The target was a Sel1 repeat family protein from Pseudomonadota.

Target sequence: MLENLHSNPNNLTKLETLTNEGNADVAYMLGWCYFKGERLPKDFDKSMAWLEKAKTLGDDRAEELMVYCRFLQIAELSKKYE

Starting minibinder sequence: SRRERLEERLEELRREFRRLRRESDREEARFERLFGSFFANRSGMSPAAIRSYYERGNDIYDIYYRIKRKMGRVSAEIREVREQLEELQ

In silico complex, binder last:
Amino acid sequence: MLENLHSNPNNLTKLETLTNEGNADVAYMLGWCYFKGERLPKDFDKSMAWLEKAKTLGDDRAEELMVYCRFLQIAELSKKYE
Amino acid sequence: SRRERLEERLEELRREFRRLRRESDREEARFERLFGSFFANRSGMSPAAIRSYYERGNDIYDIYYRIKRKMGRVSAEIREVREQLEELQ
Repeated sequence: MLENLHSNPNNLTKLETLTNEGNADVAYMLGWCYFKGERLPKDFDKSMAWLEKAKTLGDDRAEELMVYCRFLQIAELSKKYE
Repeated sequence: SRRERLEERLEELRREFRRLRRESDREEARFERLFGSFFANRSGMSPAAIRSYYERGNDIYDIYYRIKRKMGRVSAEIREVREQLEELQ
């Protein structure tokens, strides 16, 4: 189901549905995929959004990755507006 | 003259951009120190400590993001004023 998420929107929709039904592990996995750029294009804003959902659903790994994610968001911003 | 007013406006905008740049650098330095501390102490860190680092990082991120947005607006206005000056030769 994780394979080719960016090229198969049906698989991503299924994972999103599982998260809406309260699956914290799926929310964390989506956050991880956006963080690493594995199976989905790297996107720290989307990663943070999914990790926040995972945290809300009770995942205890999410806050640590959110620290790294926030740092990388700042690193991207530092490259803007010389 | 219109040229003189535009030149004065351009200098105002450049001063504001430099001020924002200094603020941005200060917040970036604050965040670099916070992350360096997190990275150095990560082994064995409690969940409460991780949460504290996240919350402190969020506070800095919100300020930094706002500064960068302001820099973008000032930069765009500088470009506009420069274009108007170019039209006057």

Every structure and effect described here came from computational prediction rather than measurement.

The first round tried R51K, in the binder's second helix, and predicted binding was essentially unchanged. Arginine had formed a salt bridge with target E63, whereas lysine only rested against it. The bridge therefore seemed dispensable, and the starting design remained the baseline.

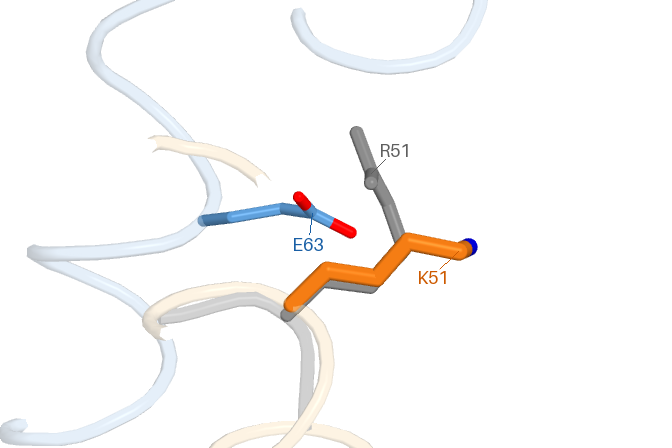
R51K beside target E63, with the old side chain gray, the new one orange and target residues blue. In every panel, a dashed line is a polar contact in that particular model; the description keeps to bonds found in a majority of the models.

R42L, in the loop between the binder's helices, was predicted to impair binding. R42 had made a salt bridge with target E64, an interaction leucine cannot form. The variant could not be placed confidently, so its new contacts were unknown, and it was dropped.

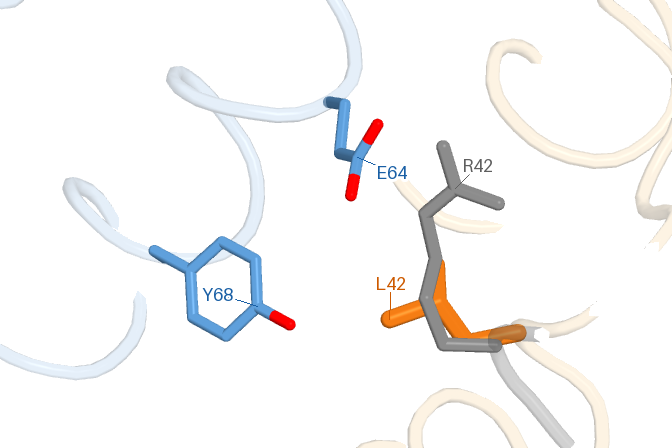
R42L with target E64 and Y68.

Y64Q, in the second helix, was predicted to improve binding greatly. Tyrosine had lain against target I74, L77 and S78, while the smaller glutamine met only L77. Elsewhere, binder L34 reached target F71, and binder Y53 and Y54 reached target V67, although binder F35 left target Y68 and binder R42 left target E64. Removing the bulky ring may have let the helices settle better onto the hydrophobic surface. This design became the baseline.

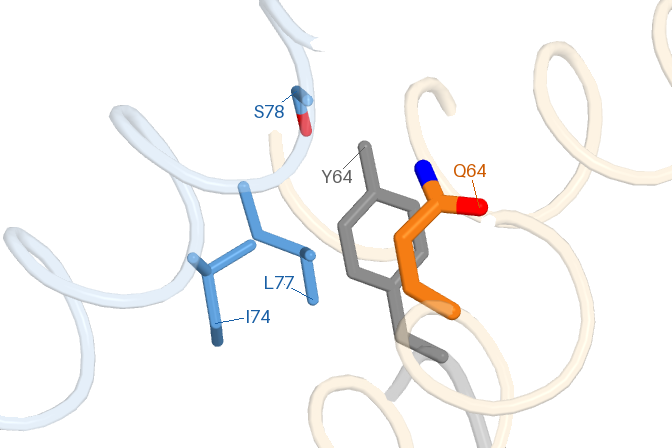
Y64Q with target I74, L77 and S78.

Next came R21Q+I50A, which was predicted to destabilize the complex severely. R21, in the first helix, had only grazed target Y81 and E82, and glutamine found no lasting partner. I50, in the second helix, had covered target E63 and E64, but alanine reached only E63. Binder Y54 also shifted from target V67 to R70. Lost bulk at position 50 was a plausible cause, though the pairing left that unproven. Neither substitution was kept.

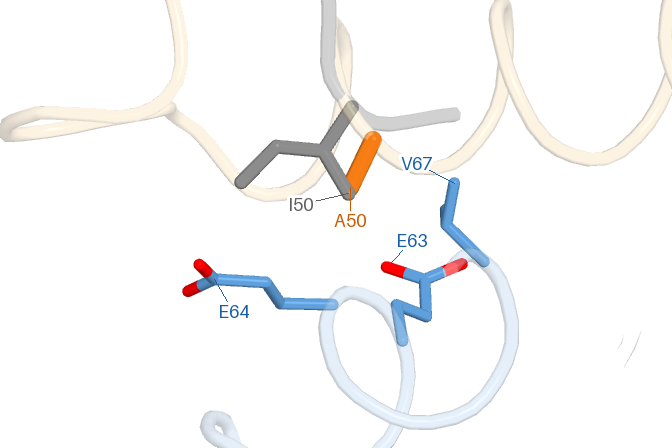
I50A with target E63, E64 and V67.

With Y61R, the prediction was again for sharply impaired binding. This second-helix tyrosine had nestled among target R70, Q73, I74 and L77. No reliable arrangement emerged for the arginine variant, but replacing a broad ring with a positive charge near target R70 probably suited the site poorly. Y61 stayed.

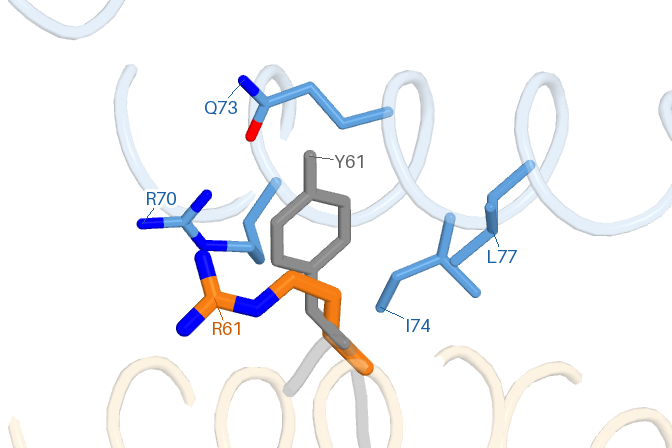
Y61R with target R70, Q73, I74 and L77.

I50K+Y65F was predicted to destabilize the complex substantially and was discarded. Lysine gained a salt bridge to target E64 but gave up isoleucine's contact with E63, and binder Y53 lost target V67. Farther along the second helix, phenylalanine touched target L77 just as tyrosine had. The visible changes cast more suspicion on position 50, without clearing Y65F. A new salt bridge evidently did not guarantee a better design.

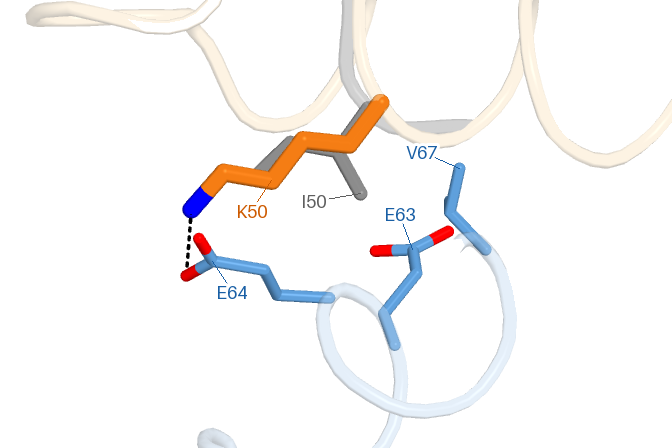
I50K with target E63, E64 and V67.

The following round combined F35R+R51H and was predicted to stabilize the complex. In the first helix, arginine kept phenylalanine's contact with target F71, as a long, flat-tipped side chain can against a ring. Histidine replaced the salt bridge to target E63 with a hydrogen bond and removed a positive charge from near target K55. Binder Y54 also gained contact with target E63. Reduced repulsion may have helped, but the credit could not be divided. Both substitutions joined Y64Q in the baseline.

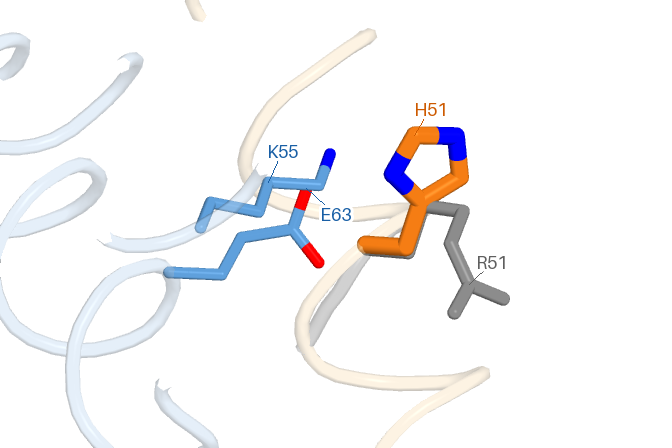
R51H with target K55 and E63.

F17Y left the predicted stability about where it was. This first-helix phenylalanine had only brushed target Y81. Tyrosine added a hydrogen bond to that residue's backbone, and binder R21 met target E82. Such peripheral contacts may have been too exposed to matter, and the baseline kept F17.

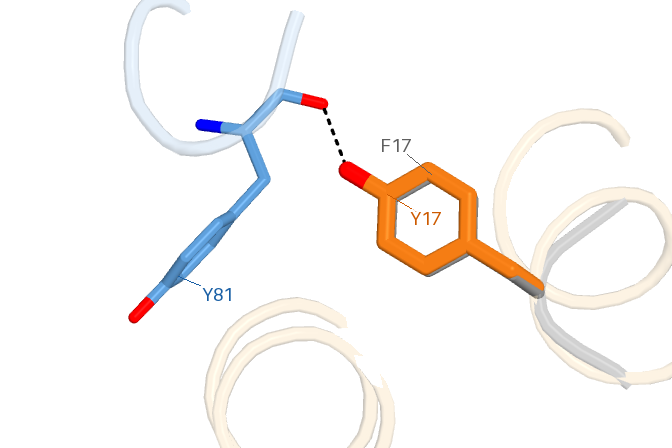
F17Y with target Y81.

R35F+I60W was predicted to impair binding. The restored phenylalanine contacted target F71, as arginine had. In the second helix, I60 had sat against target I74, which the larger tryptophan scarcely reached, and a new hydrogen bond from binder Q64 to target S78 did not compensate. Either a poorly fitting tryptophan or the loss of R35 could have been responsible, and the pair was set aside.

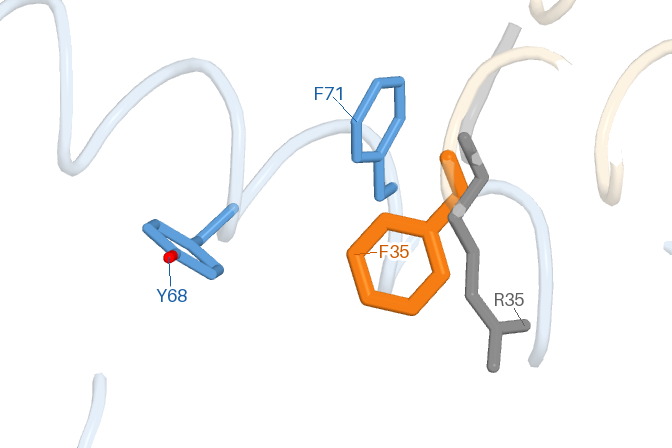
R35F with target Y68 and F71.

I50L made no appreciable difference to predicted binding. Leucine covered target E63 and E64 as isoleucine had, although binder Y53 lost target V67. Glutamate has a nonpolar stem beneath its charge, which may explain why similarly sized hydrocarbon side chains both served here. I50 was retained.

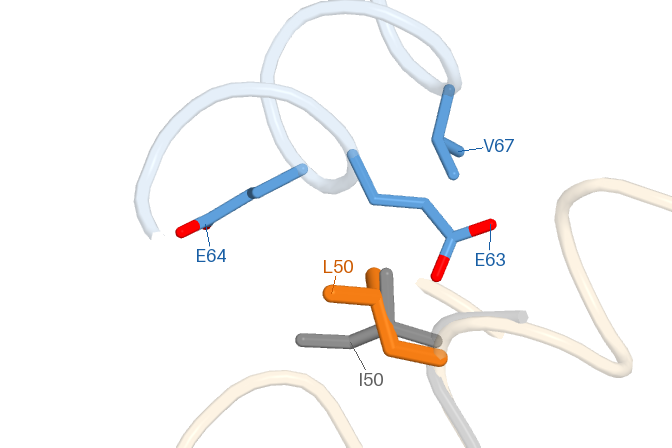
I50L with target E63, E64 and V67.

For Y53Q+Y54L, both in the second helix, the complex was predicted to be about as stable as the baseline. Glutamine only skimmed target V67 and F71, where Y53 had leaned on V67. Leucine preserved Y54's contacts with target E63, M66 and V67, but lost M48 and the hydrogen bond to E52. Binder F39 meanwhile reached target F71. Neither tyrosine appeared essential, though the substitutions were not carried forward.

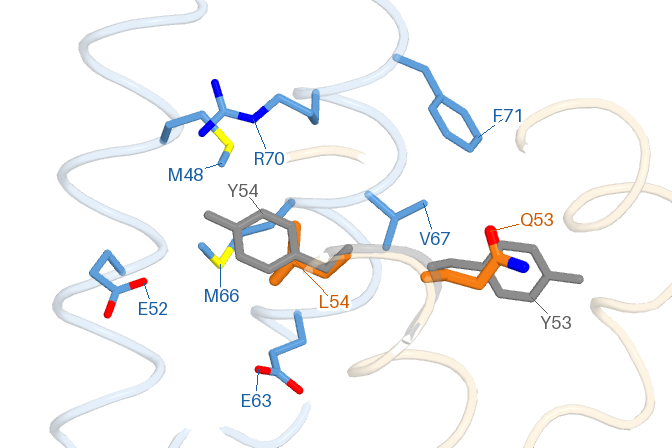
Y53Q+Y54L with target M48, E52, E63, M66, V67, R70 and F71.

I50V+K68L was predicted to destabilize the complex. Valine still reached target E63 and E64. K68, late in the second helix, had lain along target L77, S78 and K80 and hydrogen-bonded to the backbone of S78 and K80. Leucine instead touched L77 and Y81, with a backbone hydrogen bond to Y81. Lysine's amine suits exposed carbonyls at a helix end, so its loss offered an explanation, though the smaller valine might also have contributed. The baseline stood.

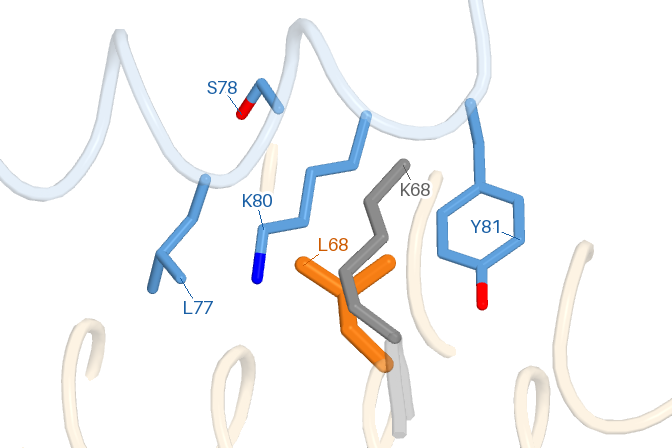
K68L with target L77, S78, K80 and Y81.

Binding was also predicted to be impaired by R42L+K68A. In this baseline, R42 lay against target Y68 and hydrogen-bonded to it, whereas leucine touched target E64 instead. Alanine lost lysine's backbone hydrogen bonds and met only target Y81, while binder Q64 left target L77. R42L had already been unfavorable alone on the starting design, so K68A's share was uncertain. Both were rejected.

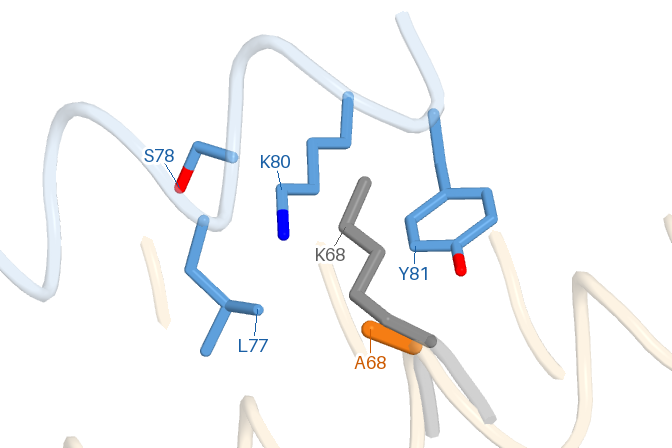
K68A with target L77, S78, K80 and Y81.

H51R+Y54N was predicted to leave binding much the same. Arginine touched target E63 without histidine's hydrogen bond. Asparagine lost tyrosine's links to target M48 and E52, but stayed against M66 and V67 and hydrogen-bonded to the backbone of E63 and V67. Histidine thus looked nonessential, unless asparagine had offset its loss. The baseline did not change.

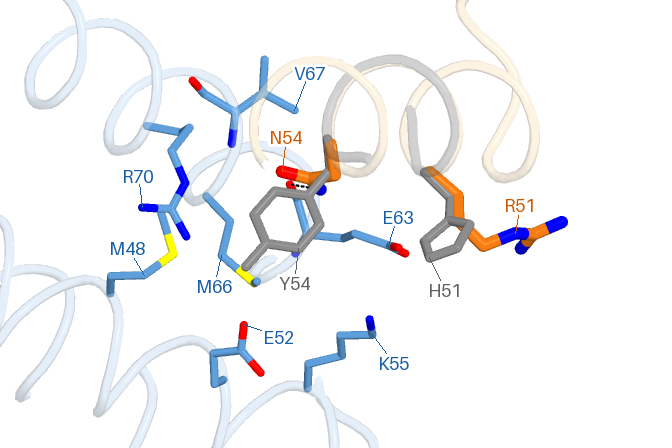
H51R+Y54N with target M48, E52, K55, E63, M66, V67 and R70.

R42Q had little effect on the predicted stability of the complex. Glutamine preserved the hydrogen bond to target Y68 despite losing the broader contact, suggesting that the loop could do without a positive charge if it kept a suitable polar group. R42 remained in the baseline.

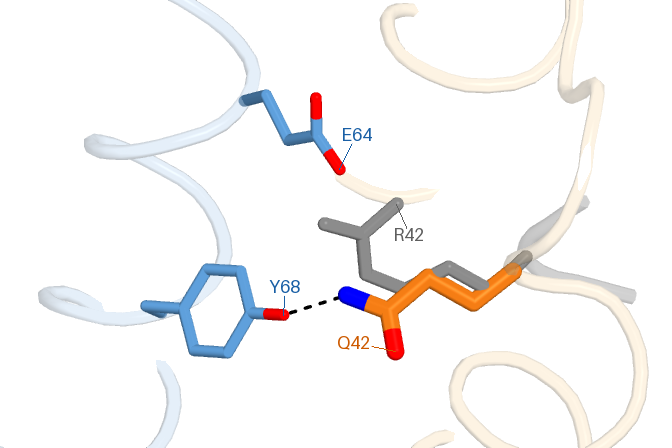
R42Q with target E64 and Y68.

L34F+R42E was predicted to impair binding severely. In the first helix, phenylalanine met target F71 as leucine had. Glutamate kept the hydrogen bond to target Y68 but brought a negative charge close to target E64, and binder Y53 lost target V67. Since neutral glutamine had been tolerated, repulsion was a likely cause, although crowding by F34 could not be excluded. The pair was not adopted.

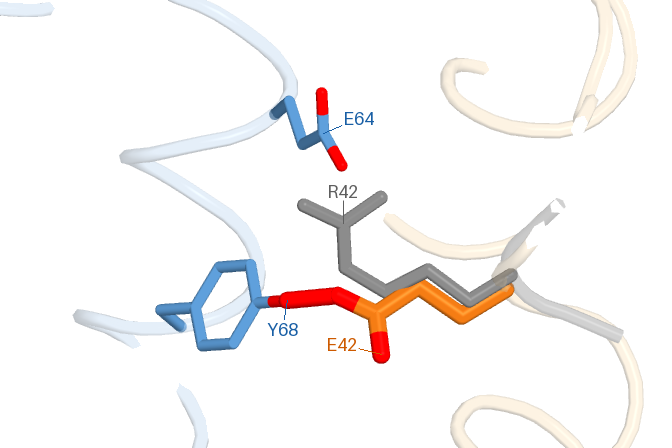
R42E with target E64 and Y68.

The best design overall carried F35R+R51H+Y64Q. It had a confidently modelled interface and was predicted to bind far better than the starting design.

Final sequence: SRRERLEERLEELRREFRRLRRESDREEARFERLRGSFFANRSGMSPAAIHSYYERGNDIYDIQYRIKRKMGRVSAEIREVREQLEELQ

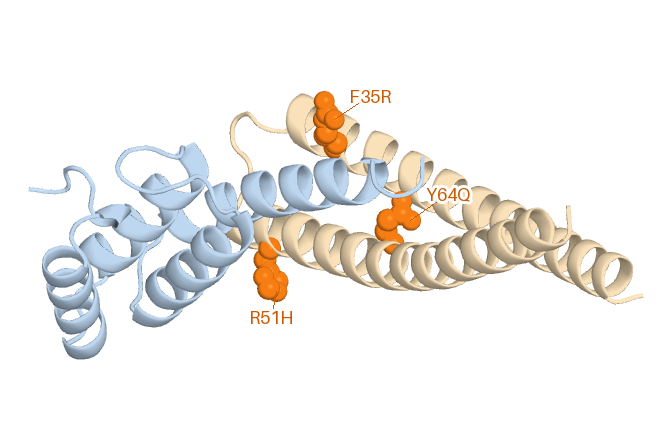
The final complex, with the target pale blue, the binder pale orange and side chains that differ from the start as orange spheres.

The predictions favored a binder that covered the target's hydrophobic stretch of V67, Y68, F71, I74 and L77. Binder F31, L34, R35, F38 and F39 supplied that cover from the first helix, and I60, Y61 and Y65 from the second. The clearest preferences were for the aromatic ring of Y61 over arginine, and for glutamine over bulky tyrosine at position 64.

Around that core, the predictions favored isoleucine or leucine at binder position 50, against target E63 and E64, and arginine or glutamine at position 42, hydrogen-bonding to target Y68. Paired substitutions gave more tentative support for lysine at 68, reaching the backbone of target S78 and K80, and for R35 together with H51. Binder positions 17, 51, 53 and 54 tolerated some variety. The choices to avoid were leucine at 42 and arginine at 61 and, less certainly, an acidic residue at 42, a small or charged one at 50 and tryptophan at 60.